The target is bacterial serine acetyltransferase.

Target sequence: MINSKDDYRKYMLMDAQALGMKNKRVVLLGKEVWRFERALRHYELHLNVTHNRIFILIWRLIYRHLSYKLGFEIPPNTFEGGLRINHYGNIVVNPDAKIGAWCDIHQGVNIGTGYDGCPMIGDNVWIGPGAKIFGKIQIADECAIGANAVVNKSFLEKGISIAGIPGKKISERGNIYIRKLEE

Starting minibinder sequence: MTEEEKKILDSLLSALKEDYKEEDEFGDDDDDDDDDDEDIEEDMEIMLLYRKDLVEIYRKLMS

All structures and binding outcomes described here are computed predictions, not measurements.

## Candidate 1: E42K

Swapping E42K in the binder's second helix leaves predicted affinity about where it is in the starting design, the first baseline. Glutamate forms a salt bridge with target R35 but lies near the like charge of target E32. Lysine gives up both while still resting against R35, so the lost attraction and the relieved repulsion may cancel.

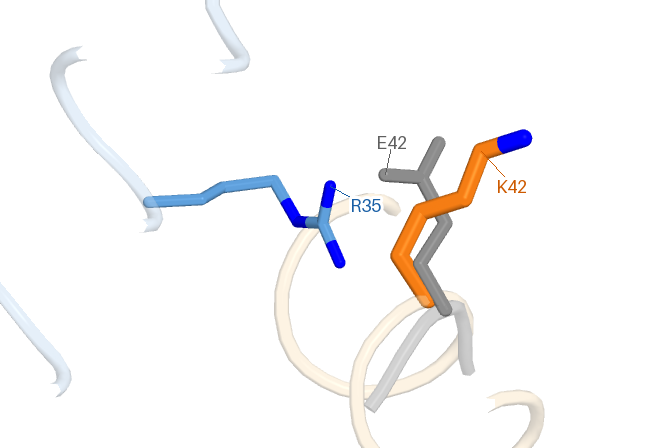
E42K beside target R35, with the old side chain gray, the new one orange and the target blue. Each close-up shows one of several predicted models, with close polar atoms joined by dashes; a bond that most other predictions lack is treated as absent in the text.

## Candidate 2: D19A/F26L/D36L/L61I

With D19A/F26L/D36L/L61I, the modelled interaction is essentially unchanged. In the binder's first helix, A19 loses hydrogen bonds to target H46 and W59, though it lies against the W59 ring, and binder E23 gains a hydrogen bond to target H42. Binder L26 and I61 keep their predecessors' partners, while position 36 still only grazes target R38. None of the swaps is kept.

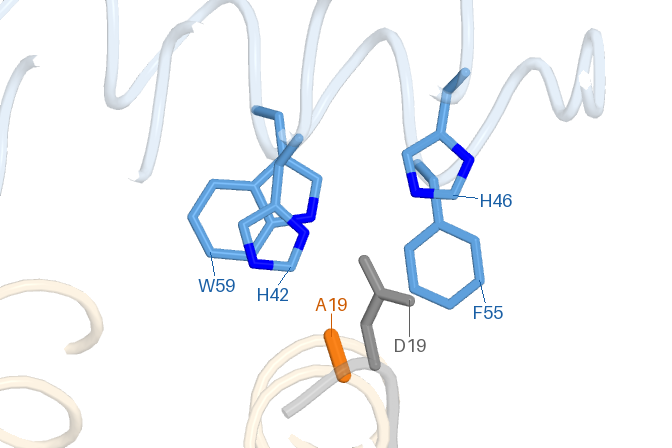
D19A with target H42, H46, F55 and W59.

## Candidate 3: D32I

The loop swap D32I brings neither a predicted gain nor a loss. Aspartate has no lasting partner, whereas isoleucine reaches target A16. This small nonpolar contact apparently adds too little to matter, and the baseline stands.

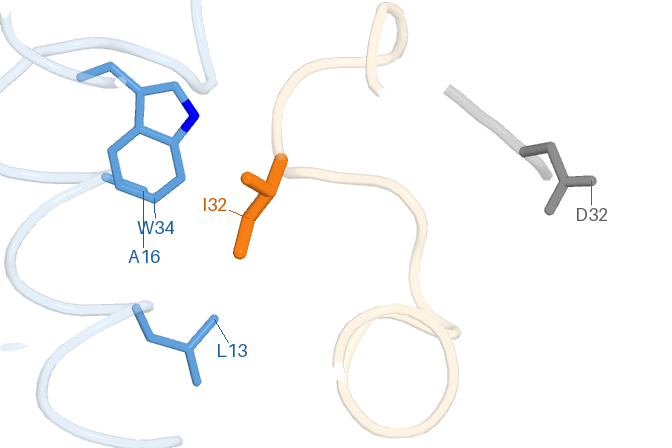
D32I near target L13, A16 and W34, with the old binder laid onto the new pose.

## Candidate 4: I57L

The I57L candidate is expected to bind about as well as the baseline. From the second helix, either isomer leans on target L57, suggesting that this contact is tolerant of where the side chain branches.

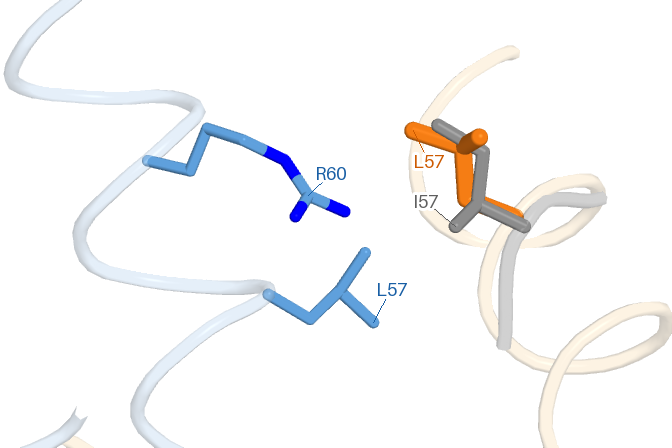
I57L with target L57 and R60.

## Candidate 5: L12H

Predicted affinity decreases sharply with L12H, in the first helix. Leucine sits against target I58; histidine keeps that contact and also reaches target I54, while binder D39 stops packing against target R35. The likely cost is a polar ring placed among aliphatic side chains, which cannot replace its hydrogen bonds to water. Touching more of the target is no help if the chemistry is mismatched.

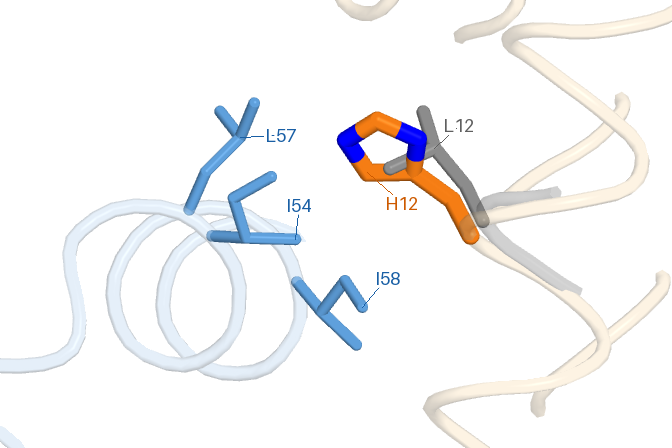
L12H with target I54, L57 and I58.

## Candidate 6: F26E/E42D/Y50R/L61E

The combination F26E/E42D/Y50R/L61E gives a large predicted loss. The candidate cannot be placed reliably on the target, so only the old contacts offer clues. In the baseline, binder F26 meets target R9, binder Y50 covers target L61 and H65, and binder L61 lies along target R53 and L57. Charging these side chains plausibly spoils their packing, but no single swap can be blamed.

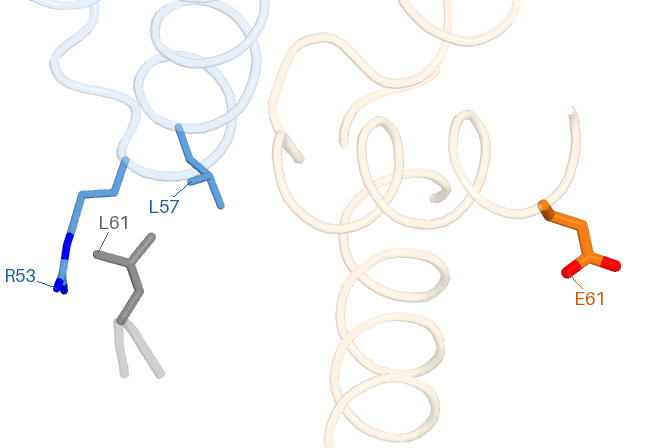
L61E near target R53 and L57, with the candidate laid onto the baseline pose.

## Candidate 7: D33E

D33E makes no appreciable difference to predicted binding. Neither acid holds a steady contact with the target from this position early in the second helix, and the charge is conserved.

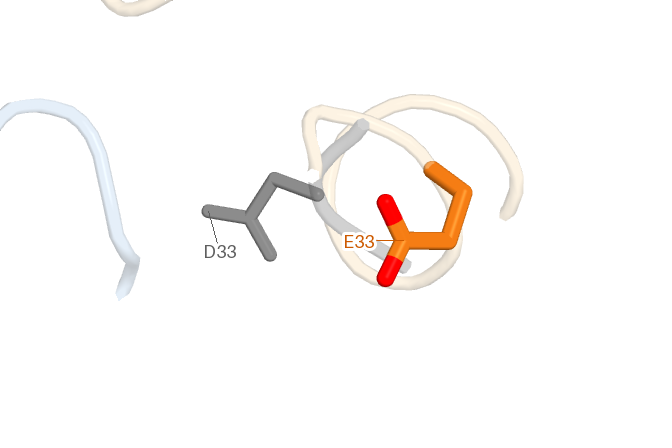
D33E, with the old binder laid onto the new pose and no target residue near enough to draw.

## Candidate 8: E23D

After the loop swap E23D, predicted affinity stays level. Glutamate touches target M12 and forms a salt bridge with target R38; the shorter aspartate instead hydrogen-bonds to target Y8 and H42. The trade seems to be an even one, and the starting design remains the baseline.

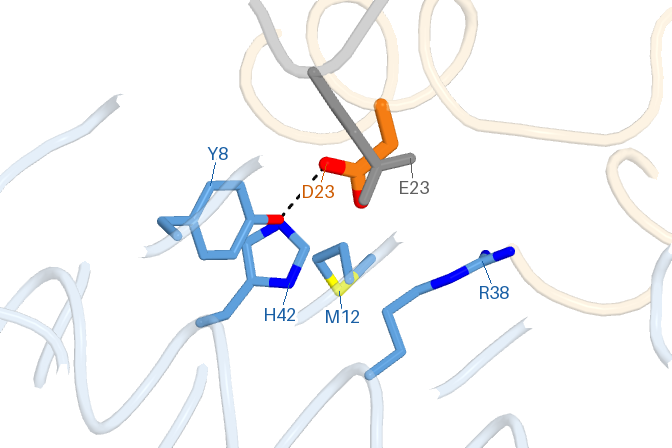
E23D among target Y8, M12, R38 and H42.

## Candidate 9: A15L/D19S/G27Y/D53E

The candidate carrying A15L/D19S/G27Y/D53E is expected to be a stronger binder and becomes the baseline. Where alanine scarcely reaches the target, binder L15 settles against target F55 and I58. Binder S19 keeps the hydrogen bond to target W59 but loses that to H46. Previously unengaged binder positions join in: Y27 in the loop rests on target K24, and E53 in the second helix forms a salt bridge with target R64.

Fuller coverage of the hydrophobic surface and the longer reach of glutamate could both contribute, although their shares cannot be separated.

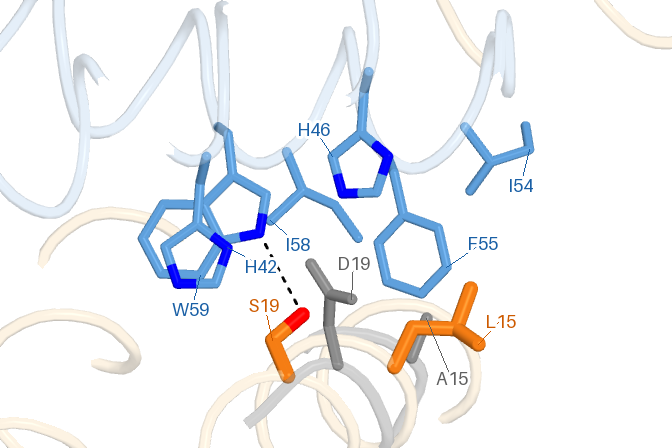
D19S and A15L with target H42, H46, I54, F55, I58 and W59.

## Candidate 10: E42M

The modelled interaction holds steady with E42M, which is not kept. Methionine lies along target R35 as glutamate does, but cannot form the salt bridge. As with lysine, that ion pair appears to bring little net benefit.

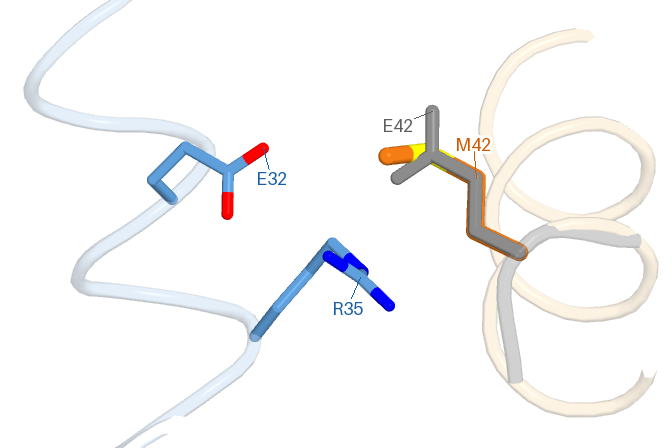
E42M with target E32 and R35.

## Candidate 11: D36L

On its own, D36L yields a predicted gain and is carried forward. Neither residue at this second-helix position has a steady target contact, so direct packing does not explain the result. The differences lie mostly in the binder's loop: E23 gains a hydrogen bond to target Y8, E25 a backbone hydrogen bond to target K22, and F26 a contact with target L13. Some packing by binder L15 and E23 is lost.

Removing a charge from a very acidic stretch may let the loop settle differently. The same swap brings no net gain in candidate 2, so its benefit may depend on the surrounding sequence or be offset there.

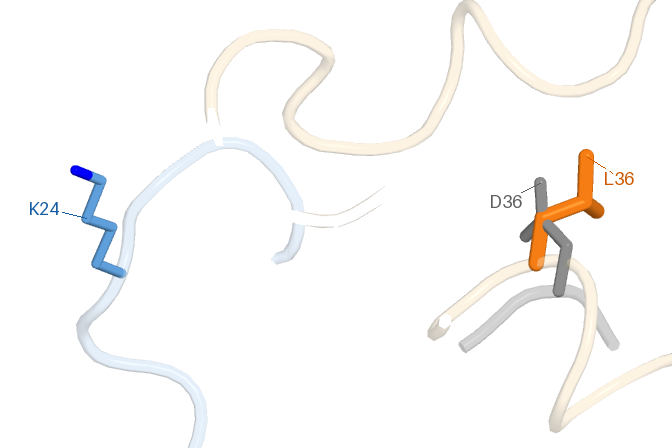
D36L with target K24.

## Candidate 12: E23A/Y50D/E53Q/L61F

The modelled interaction gets much weaker with E23A/Y50D/E53Q/L61F, and no trustworthy bound arrangement emerges. Alanine and glutamine cannot keep the baseline's salt bridges to target R38 and R64, and aspartate lacks the ring that covers target L61 and H65. Binder Y50 is also replaced in candidate 6, which hints at its importance without isolating it.

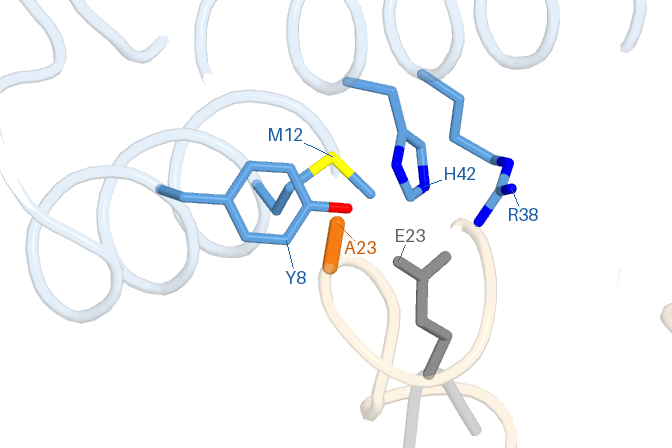
E23A near target Y8, M12, R38 and H42, with the candidate laid onto the baseline pose.

## Candidate 13: D28Q/D31S/L54Q/L61D

D28Q/D31S/L54Q/L61D is expected to make a weaker binder. On the second helix, Q54 still touches target L61 but loses target L57, while D61 also leaves L57 and only brushes target R53. In the loop, Q28 loses contact with target K22, and position 31 stays unengaged. Uncovering target L57 by exchanging leucines for polar residues is a plausible cause, though the loop may contribute.

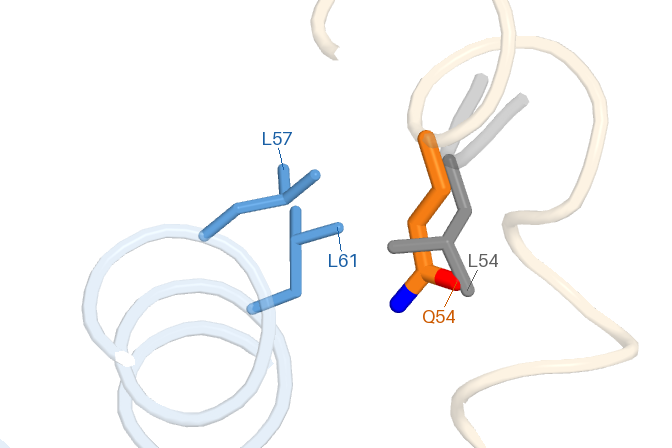
L54Q with target L57 and L61.

## Candidate 14: E25N/E42A/E53R/I57V

Predicted affinity hardly moves with E25N/E42A/E53R/I57V. Binder N25 and R53 give up salt bridges to target R9 and R64, while the smaller A42 and V57 still reach target R35 and L57. Binder E23 and F26 pick up packing contacts as Y27 leaves target W34. Either those salt bridges are worth little or the rearranged loop compensates.

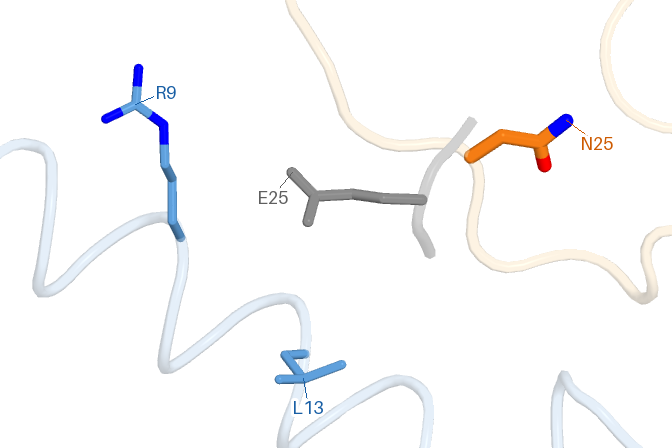
E25N with target R9 and L13.

## Candidate 15: I46L

The swap I46L produces a predicted loss. From the second helix, isoleucine fits against target I62, H65 and L66. Leucine misses L66, and neighboring binder M47 loses touch with target I62. Since the isomers are similarly hydrophobic, shape is the probable reason, in contrast to the tolerance at binder position 57.

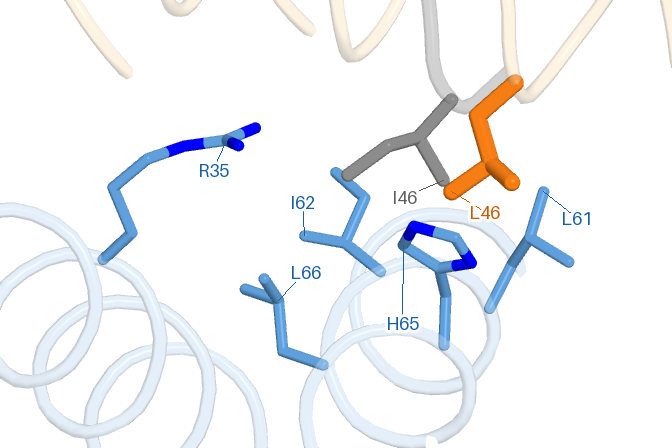
I46L among target R35, L61, I62, H65 and L66.

## Candidate 16: S19P/Y20D/D35T/L54Y

With S19P/Y20D/D35T/L54Y, predicted affinity decreases steeply, and the binder's placement becomes uncertain. In the baseline, binder S19 and Y20 both engage target W59, and Y20 also hydrogen-bonds to target R38. Proline may distort the first helix just where aspartate removes the aromatic ring. Threonine also cannot keep the salt bridge to target K31, and tyrosine may crowd target L57 and L61. Any of these could matter.

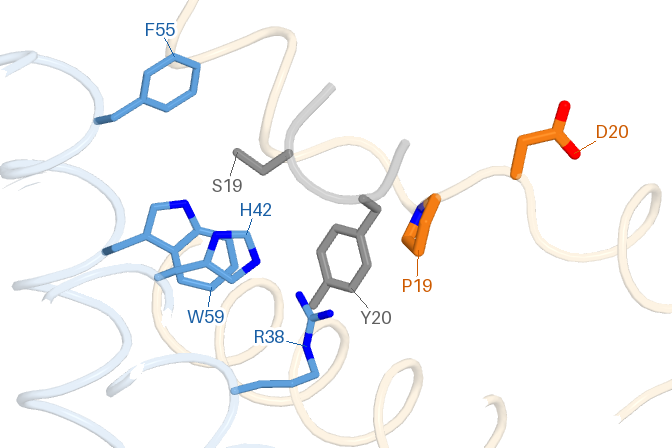
S19P and Y20D near target R38, H42, F55 and W59, with the candidate laid onto the baseline pose.

## Candidate 17: E42K

Made on the current baseline, E42K again leaves predicted binding much the same. Lysine stays against target R35 and now forms a salt bridge with target E32, but its charge also lies close to that of R35. With opposite charges side by side, this part of the target seems to favor neither sign.

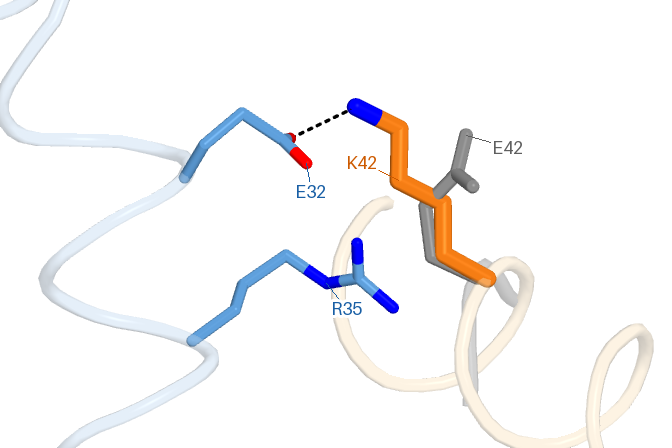
E42K with target E32 and R35.

## Candidate 18: D35E/D39E/D43P/I57K

A much weaker binder is expected from D35E/D39E/D43P/I57K, all in the second helix. The new contacts cannot be assigned with confidence. In the baseline, binder D35 and D39 pair with target K31 and R35, and binder D43 touches target I62. Proline could break the helix, lysine puts a charge beside target L57, and the longer acids may fit less well, but these effects are not separated.

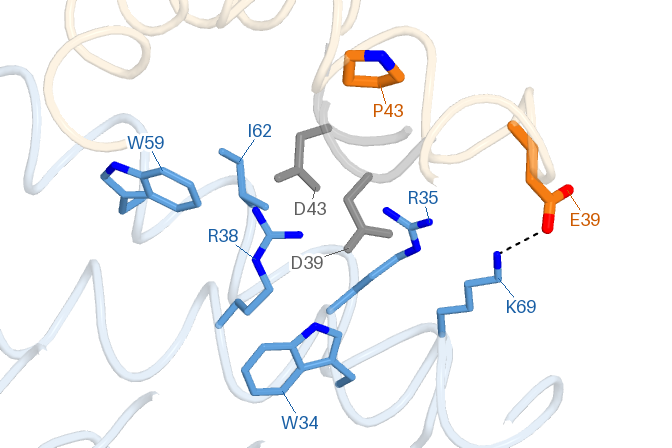
D43P and D39E with target W34, R35, R38, W59, I62 and K69.

## The resulting design

The best design overall is candidate 11, which carries A15L/D19S/G27Y/D36L/D53E. It is expected to be a stronger binder than the starting design, and its interface is modelled with confidence.

Final sequence: MTEEEKKILDSLLSLLKESYKEEDEFYDDDDDDDDLDEDIEEDMEIMLLYRKELVEIYRKLMS

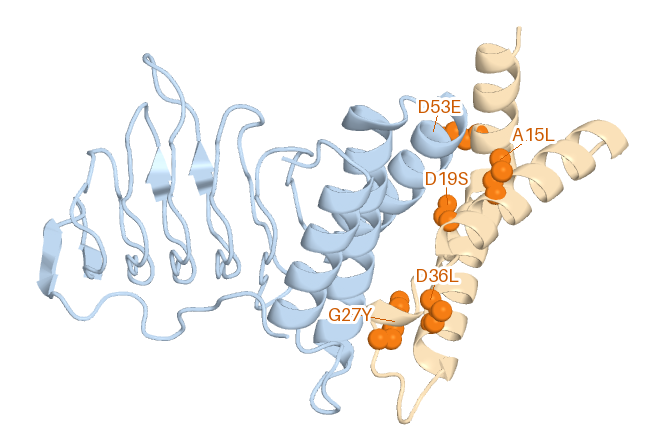
The final complex, with the target pale blue, the binder pale orange and side chains that differ from the start as orange spheres.

The predictions favor a binder that lays nonpolar side chains along the target's helical surface from I54 to L66. From the binder's first helix, L12, L15 and L16 cover target F55, I58 and W59, with S19 and Y20 adding packing and hydrogen bonds around target W59 and R38. From the second, I46, M47, Y50, L54, I57 and L61 extend that cover. Single swaps give the clearest preferences: leucine over histidine at binder position 12, and isoleucine over leucine at 46. Support for aromatic rings at 20 and 50, and for aliphatic residues at 15, 54 and 61, comes only from contacts and combined swaps.

Around this core, the favored design sets loop aromatics F26 and Y27 against target W34, and acids opposite target R9, K31, R35, R38 and R64. Individual salt bridges appear negotiable, and binder position 42 accepts acidic, basic and nonpolar residues. At binder position 36, leucine is favored over aspartate in the final background despite having no steady target contact.

The predictions argue against polar or charged replacements in the hydrophobic core and, less certainly, against proline in either binder helix.